# Mutations at a nanobody interface with molybdopterin synthase

The target was the bacterial molybdopterin synthase catalytic subunit.

Target sequence: MRPSVDELLSRVKARSNPENLGMVLVHNGVVRATSRNGSTVRGMKLSVNRERLRELIKETESRSGIEAVEIWINEGELSVGDDIMVVVVAGRFRSDVLPAFEELISKIKREVVVEEEV

Starting nanobody binder, numbered sequentially: EVQLVESGGGLVQPGRSLTLSCAASGFTDDPIEMGWYRQAPGKQRELVAAIKSDKINYADSVKGRFTISRDNAKNSIYLQMNSLRPEDTALYYCAAVTYDEYRTYQYWGQGTQVTVSS

Backbone model:
Amino acid sequence: MRPSVDELLSRVKARSNPENLGMVLVHNGVVRATSRNGSTVRGMKLSVNRERLRELIKETESRSGIEAVEIWINEGELSVGDDIMVVVVAGRFRSDVLPAFEELISKIKREVVVEEEV
Amino acid sequence: EVQLVESGGGLVQPGRSLTLSCAASGFTDDPIEMGWYRQAPGKQRELVAAIKSDKINYADSVKGRFTISRDNAKNSIYLQMNSLRPEDTALYYCAAVTYDEYRTYQYWGQGTQVTVSS
Repeated sequence: MRPSVDELLSRVKARSNPENLGMVLVHNGVVRATSRNGSTVRGMKLSVNRERLRELIKETESRSGIEAVEIWINEGELSVGDDIMVVVVAGRFRSDVLPAFEELISKIKREVVVEEEV
Repeated sequence: EVQLVESGGGLVQPGRSLTLSCAASGFTDDPIEMGWYRQAPGKQRELVAAIKSDKINYADSVKGRFTISRDNAKNSIYLQMNSLRPEDTALYYCAAVTYDEYRTYQYWGQGTQVTVSS
């Protein structure tokens, strides 16, 4: 079941030292009706490399200026409009959080999930 | 069943030491993060110390006095509390963050009371 964004925000704030908590970013992936090349998409089969995801969470939390990461990934068979994932990254400055966030999302898409569009 | 069991709390005089222990069991995967939080009467629960991958994060109020350590083989953490002050009086909670099934989860123990008074 998809967690609420408010729940995840509350959790990352509670997990953070207030002195180092200046920004929280949220990514919510959604199944589009079109592929990257414009073809029609009817759904998606999503599988997750759980071991790699655990490593990425640890790597991201180890970065300077990052306080906490919360993640939900909707493994299974998805329909158009379904949520793919929610990824939350909390940290100190925009200059710390934005690069870490972009890199984490990129690595999740490249190394963690397999998206089989139908 | 996931369990976090704290022990080691008690009544001590200012300037003395205590060691808190937290044993974690029932997790499908090893916790990504473990830590200690505390709540004094009438106050919000606050982070005391947490191990996040290879980083250790301490509240400013306890730096230099408290030391967190982790035994990965036992999924246990410890909090060595030195030079205790009356303001350290609180209910101390162990917490763990896991990635289980589809999301990150946070679990809490029941707490162990630490009272510092003359």

All structures and outcomes were computed predictions, and binding was never measured.

## The CDR loops against the target's helices and strand

Round 1 made Tyr99Ala and Tyr102Ser in the binder's CDR3. Tyr99 had rested against target Arg50, Leu53 and Arg54, while Tyr102 touched target Glu75 and shared a backbone hydrogen bond with target Ile73. The variant was predicted to be a poorer binder than the start, which remained the working design. It could not be placed reliably, possibly because so much aromatic surface was gone.

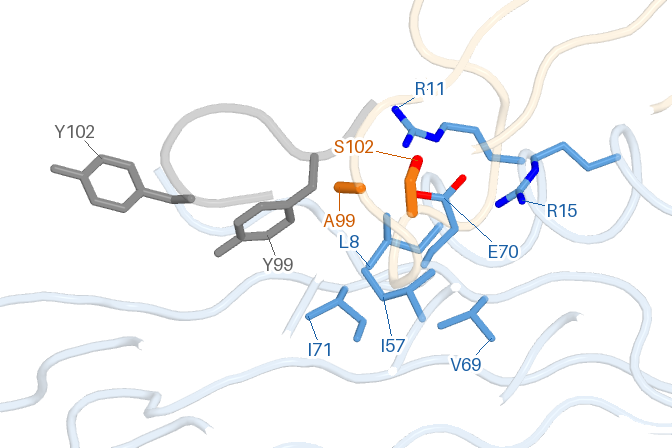
Tyr99Ala and Tyr102Ser overlaid on the earlier pose, with old side chains gray, new ones orange and target residues, including Ile57 and Ile71, blue. Each close-up shows one of several predicted models, with close polar atoms joined by dashes; some don't hold up in repeat predictions, and the text doesn't count them.

Round 2 paired Lys52Ala with Gln106Leu. Binder Lys52 had hydrogen-bonded to the backbone of target Arg15 and Glu67, and binder Gln106 lay against that arginine. This variant was expected to bind more loosely. Its placement was uncertain, though alanine could not have supplied lysine's side-chain hydrogen bonds.

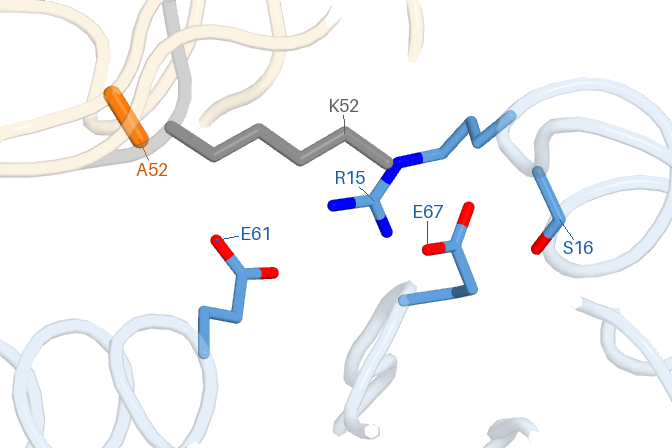
Lys52Ala overlaid on the earlier pose, with target Arg15 and Glu67.

Round 3 introduced Ser53Asp and Tyr58Trp in CDR2, where the serine had touched target Lys58 and the tyrosine's backbone bonded to target Asn17. The mutations compromised predicted affinity. No dependable complex emerged to show why, although an acid near lysine might have seemed favorable.

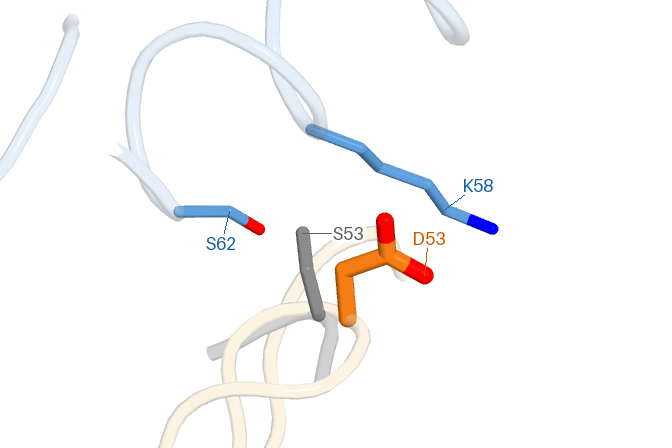
Ser53Asp with target Lys58 and Ser62.

Round 4 combined Ile32Leu and Thr104Asp. Binder Ile32 had sat against target Ile57 and Lys58, and binder Thr104 hydrogen-bonded to target Arg11, Glu70 and Ile71. With both installed, the nanobody was modelled as an inferior binder. The new contacts were unresolved, but aspartate may have been repelled by target Glu70, to which threonine could donate a hydrogen bond.

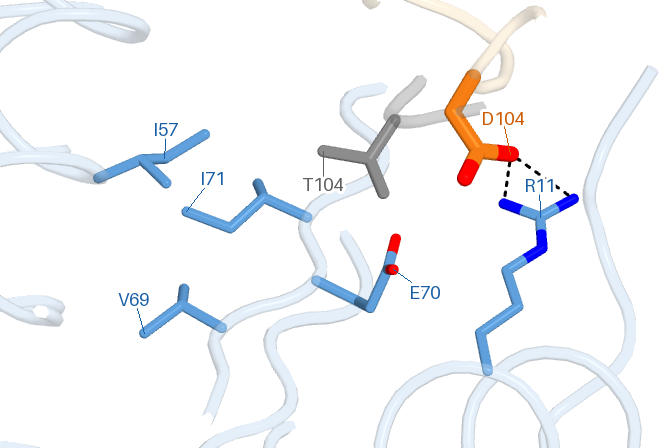
Thr104Asp with target Arg11, Glu70 and Ile71.

Round 5 tested Val97Gly and Glu101Tyr in CDR3. The valine had contacted target Arg15, and the glutamate's backbone bonded to target Arg50. The predicted interaction suffered. No clear binding geometry was found; glycine may have cost packing and loosened the base of the loop.

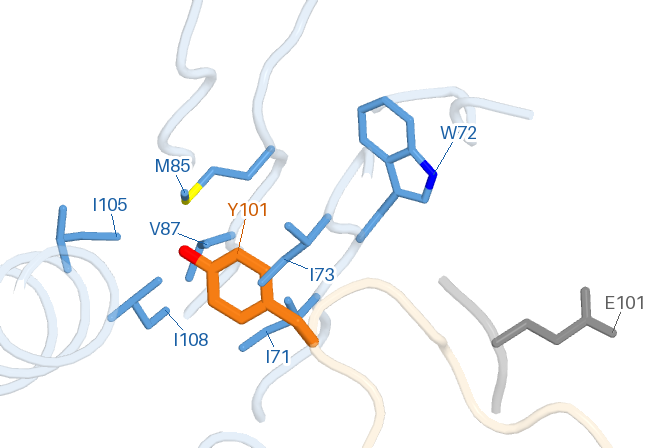
Glu101Tyr overlaid on the earlier pose, with target Ile71, Trp72 and Ile73.

Round 6 made Ala59Ser and Arg103Trp. Binder Ala59 had only grazed target Asn17, whereas binder Arg103 lay against target Pro3 and Trp72 and formed a salt bridge with target Glu7. The variant was computed to be a weaker binder than the working design. Its position was doubtful, and removal of the salt bridge was one plausible cause.

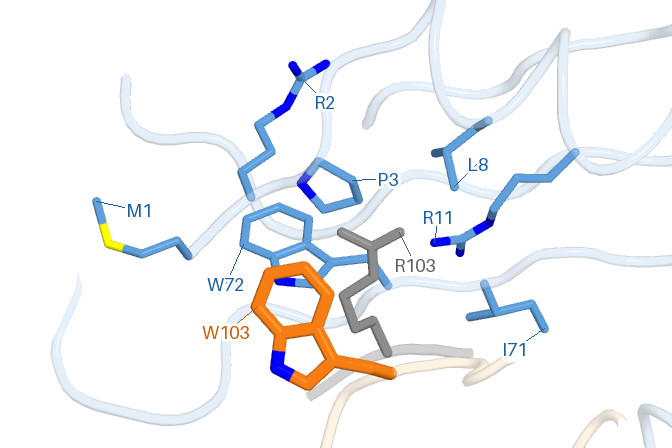
Arg103Trp with target Pro3, Arg11 and Trp72.

## The CDR3 strand pairing and its surroundings

Round 7 brought Ser53Thr and Tyr102Pro. The serine had touched target Lys58, while the tyrosine met target Glu75 and paired with the backbone of target Ile73. The result was predicted to be a far better binder and became the working design.

Binder Pro102 kept the backbone bond and settled against target Trp72, while binder Thr53 only brushed target Lys58 and Ser62. Elsewhere, binder Lys63 gained a salt bridge to target Glu19, although binder Lys52 lost its bond to target Arg15 and binder Glu101 approached the like-charged target Glu75. Proline may have steadied the loop in a shape suited to pairing, but neither mutation was tested alone.

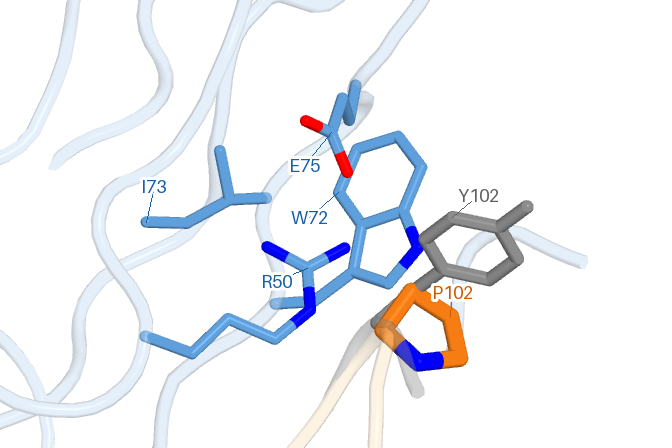
Tyr102Pro with target Trp72, Ile73 and Glu75.

Round 8 applied Arg103Met and Thr104Trp to the binder residues that had bridged to target Glu7 and hydrogen-bonded to target Arg11, Glu70 and Ile71, respectively. This variant was expected to bind much more loosely. Binder Met103 made only glancing contacts. Binder Trp104 pressed against target Ile57, Glu70 and Ile71 and still bonded to the last, but the backbone pairing and its other hydrogen bonds disappeared. Binder Asp29 and Ile32 also lost packing. Added bulk and new hydrogen bonds elsewhere apparently could not replace these interactions.

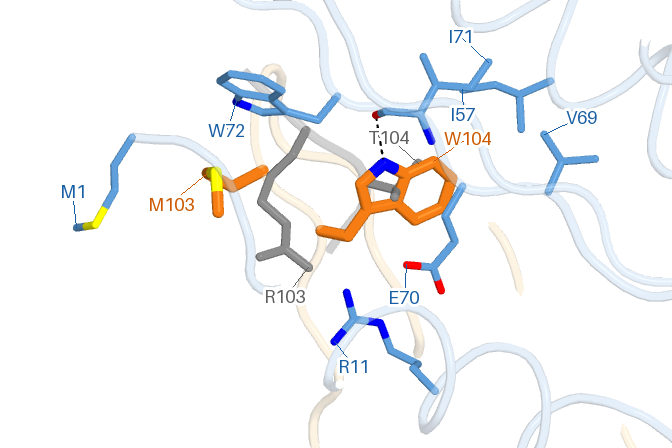
Thr104Trp and Arg103Met with target Arg11, Ile57, Glu70, Ile71 and Trp72.

Round 9 introduced Ile32Arg and Tyr99Glu. Both original residues had leaned on one target helix, the isoleucine at Ile57 and Lys58, and the tyrosine at Arg50, Leu53 and Ile57. The mutations severely compromised predicted affinity. No trustworthy arrangement resulted, perhaps because charged groups suited the helix's hydrophobic patch poorly.

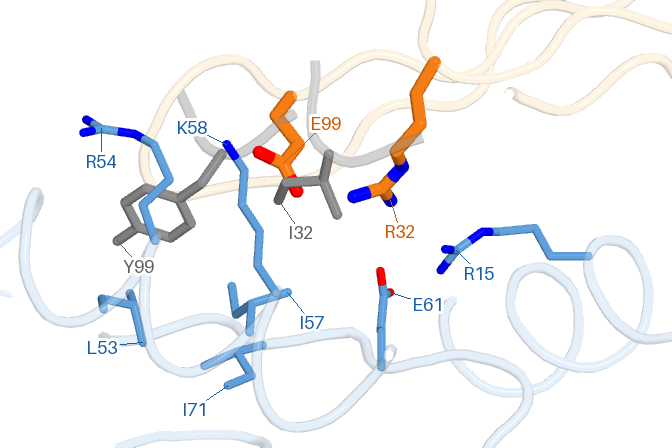
Tyr99Glu and Ile32Arg with target Leu53, Arg54, Ile57 and Lys58.

Round 10 combined Asp54Thr and Pro102Glu. The aspartate had hydrogen-bonded to target Ser62, and the proline engaged target Trp72 and Ile73. With these installed, the nanobody was modelled as a greatly inferior binder. Its contacts could not be assigned, though another acid near target Glu75 may have been unfavorable.

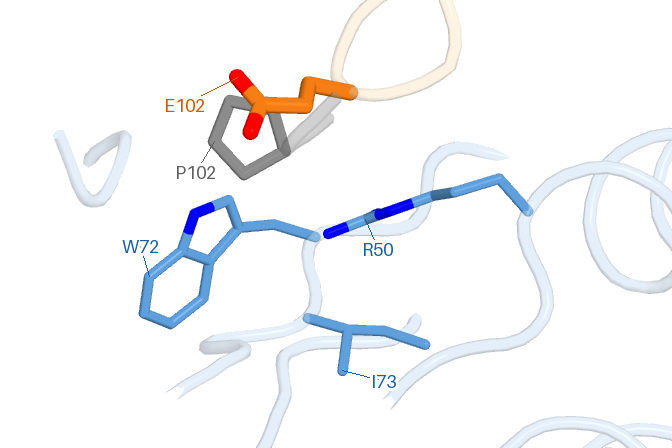
Pro102Glu with target Arg50, Trp72 and Ile73.

Round 11 tried Asn57Tyr and Pro102Leu, replacing an asparagine that skimmed target Glu67 and the proline beside target Trp72. The computed interaction suffered. Binder Tyr57 now lay against target Glu67, and binder Leu102 kept the backbone pairing while contacting target Val48, Arg50, Ile73 and Glu75. Binder Lys52 regained its bond to target Arg15. However, packing with target Ile57, a bond to target Asn17 and the bridge to target Glu19 were lost, which may have outweighed the gains.

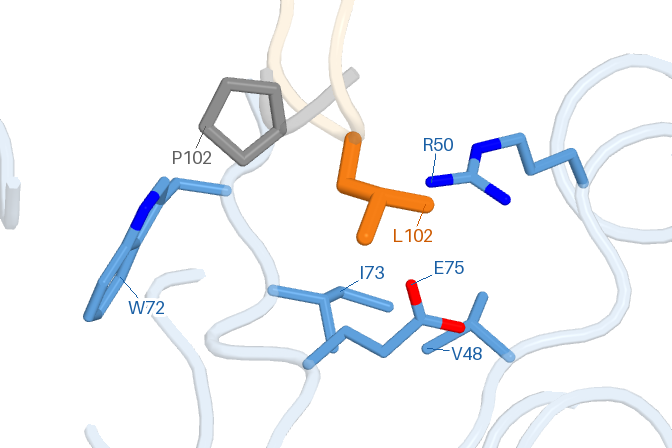
Pro102Leu with target Val48, Arg50, Ile73 and Glu75.

Round 12 made Thr53Gly and Pro102Ser. The threonine had lightly touched target Lys58 and Ser62, and the proline had met target Trp72 and bonded to target Ile73. The variant was predicted to be a much stronger binder and was carried forward as the working design.

Binder Ser102 retained only the backbone bond, and binder Gly53 remained marginal to the interface. Binder Lys52 recovered its bond to target Arg15, the backbone of binder Asp54 bonded to target Ser62, and binder Ile32 exchanged target Lys58 for Arg54. The bridge to target Glu19 disappeared, as did the like-charge approach to target Glu75. Glycine's flexibility may have let CDR2 seat better, though the two mutations were not separated.

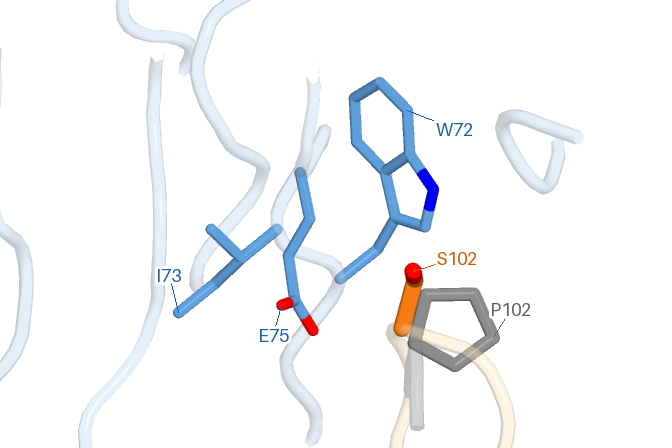
Pro102Ser with target Trp72, Ile73 and Glu75.

## Contacts along the target's helix and adjoining loop

Round 13 placed Pro31Arg and Ile32Val in CDR1. The proline had grazed target Arg54 and Lys58, and the isoleucine rested on target Arg54 and Ile57. The prediction was for a far poorer binder than the working design. The complex was poorly defined; arginine may have been repelled by the basic helix, or valine may have been too short.

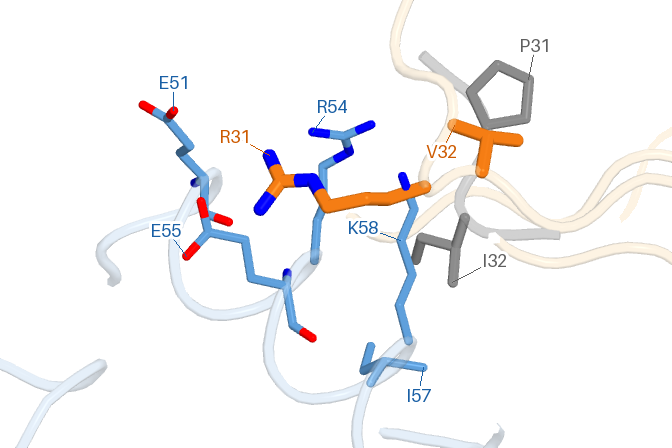
Ile32Val and Pro31Arg overlaid on the earlier pose, with target Arg54, Ile57 and Lys58.

Round 14 paired Tyr99Ile with Thr104Phe. The tyrosine had contacted target Arg50 and Leu53, and the threonine bonded to target Arg11, Glu70 and Ile71. This variant was expected to bind far more loosely. It could not be positioned with confidence, but phenylalanine lacked the hydroxyl and compact shape that seemed to suit position 104.

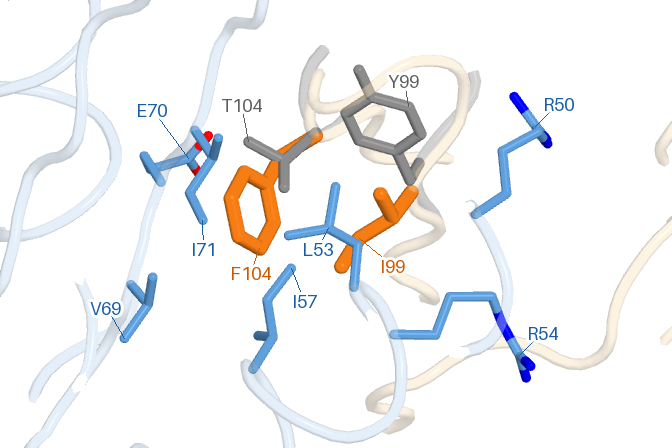
Thr104Phe and Tyr99Ile overlaid on the earlier pose, with target Arg50, Leu53, Glu70 and Ile71.

Round 15 introduced Asp54Tyr and Ser102Asn at binder positions whose backbones had bonded to target Ser62 and Ile73, respectively. The mutations sharply compromised modelled affinity. No reliable structure emerged, and the earlier contacts did not explain the loss.

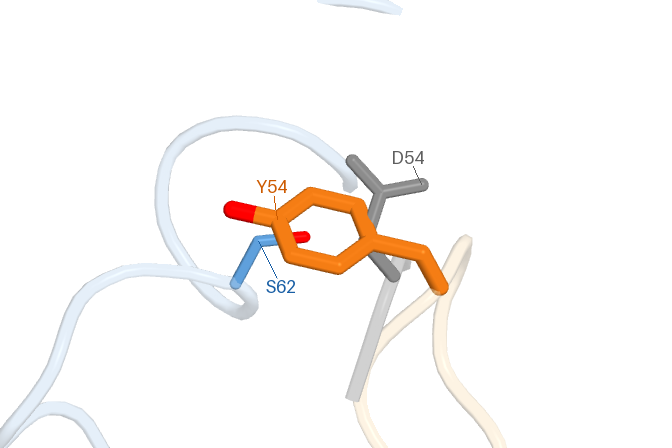
Asp54Tyr overlaid on the earlier pose, with target Ser62.

Round 16 tested Ile32Gln and Lys52Ser. The isoleucine had lain against target Arg54 and Ile57, while the lysine bonded to the backbone of target Arg15 and Glu67. With both in place, the nanobody was predicted to be a markedly inferior binder. Its geometry was unsettled, but serine probably lacked lysine's reach, and glutamine put a polar group at a hydrophobic contact.

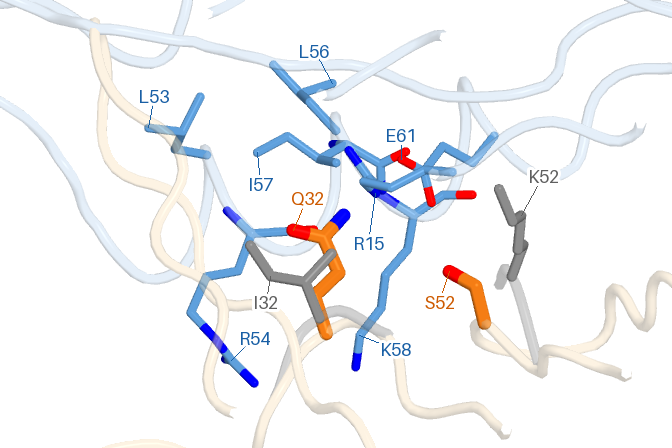
Lys52Ser and Ile32Gln overlaid on the earlier pose, with target Arg15, Arg54 and Ile57.

Round 17 combined Lys55Tyr and Gln106Arg. Binder Lys55 had hydrogen-bonded to the backbone of target Glu61, Arg63 and Ile66, and binder Gln106 touched target Arg15. The computed interaction suffered heavily. The new interface was uncertain; tyrosine probably could not satisfy a cluster of carbonyls as lysine's ammonium group could, and arginine may have repelled target Arg15.

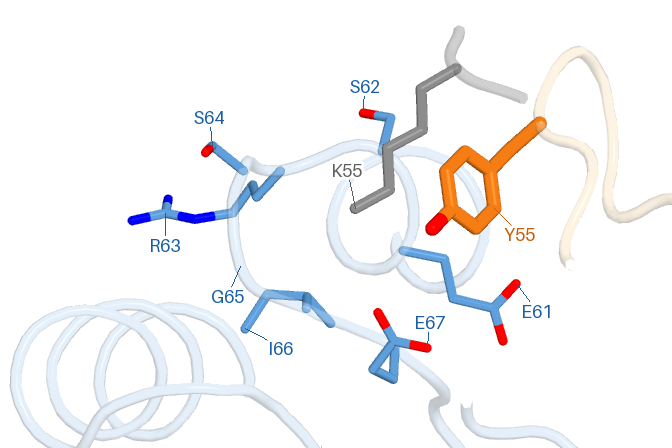
Lys55Tyr with target Glu61, Ser62, Arg63 and Ile66.

## Side chains beside the target's strand

Round 18 made Ser102Tyr and Tyr105Arg. Binder Ser102 had paired with the backbone of target Ile73, and binder Tyr105 scarcely reached target Arg11. The variant was about the same as the working design in predicted binding and was not adopted. Binder Tyr102 kept the pairing and added contact with target Glu75, while binder Arg105 stayed peripheral. Target Arg54 traded a hydrogen bond with binder Asp30 for a salt bridge with binder Asp29. The balance suggested that extra packing at position 102 added little.

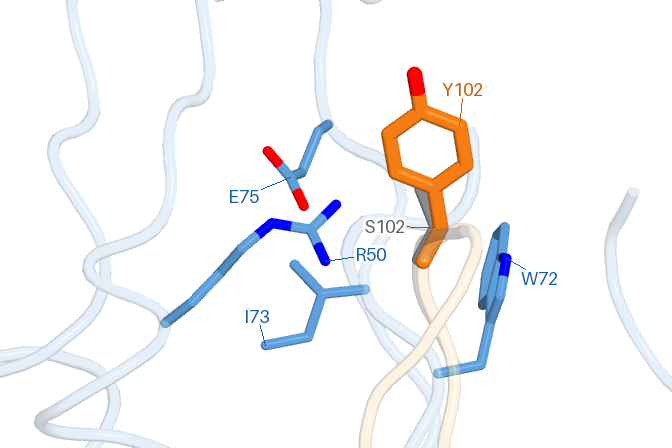
Ser102Tyr with target Trp72, Ile73 and Glu75.

Round 19 tried Lys52Arg and Thr104Tyr. The lysine had bonded to target Arg15 and Glu67, and the threonine to target Arg11, Glu70 and Ile71. The variant was predicted to be a far poorer binder. No credible placement was obtained, possibly because larger side chains did not fit these hydrogen-bonding sites.

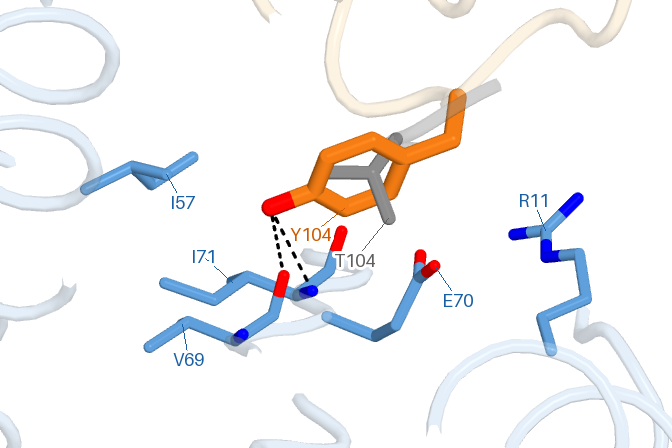
Thr104Tyr with target Arg11, Glu70 and Ile71.

## The interface as a whole

The best design came from round 12. It differed from the start by Ser53Gly and Tyr102Ser, had a confidently modelled interface and was predicted to bind far better.

Final binder sequence: EVQLVESGGGLVQPGRSLTLSCAASGFTDDPIEMGWYRQAPGKQRELVAAIKGDKINYADSVKGRFTISRDNAKNSIYLQMNSLRPEDTALYYCAAVTYDESRTYQYWGQGTQVTVSS

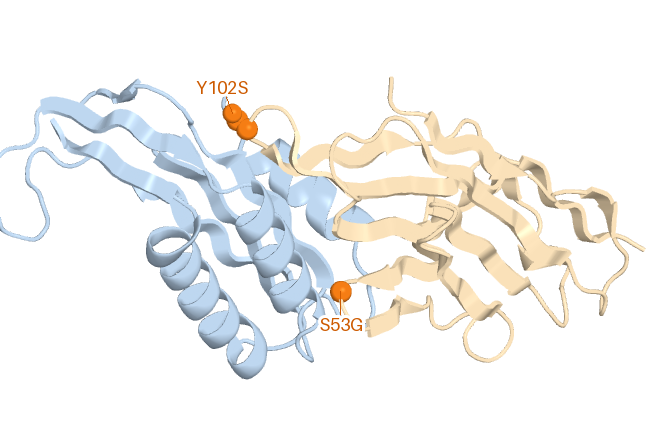
The final complex, with the target pale blue, the binder pale orange and side chains that differ from the start as orange spheres.

The predictions favored a binder whose CDR3 backbone paired with target Ile71 and Ile73, with a compact hydrogen-bonding Thr104 and a positive Arg103 reaching target Glu7. They also favored binder Lys52 and Lys55 as long donors to the target's backbone, hydrophobic Ile32 and aromatic Tyr99 against its helix, and binder Val97 and Gln106 beside target Arg15.

Room for change lay at binder positions 53 and 102, where glycine with serine did best. Proline and tyrosine were also accommodated at 102 with the backbone bond intact. The predictions disfavored variants with aromatic or acidic residues at 104, replacements for either lysine, or even conservative changes at 32. Because mutations always came in pairs, each single-position preference remained an inference.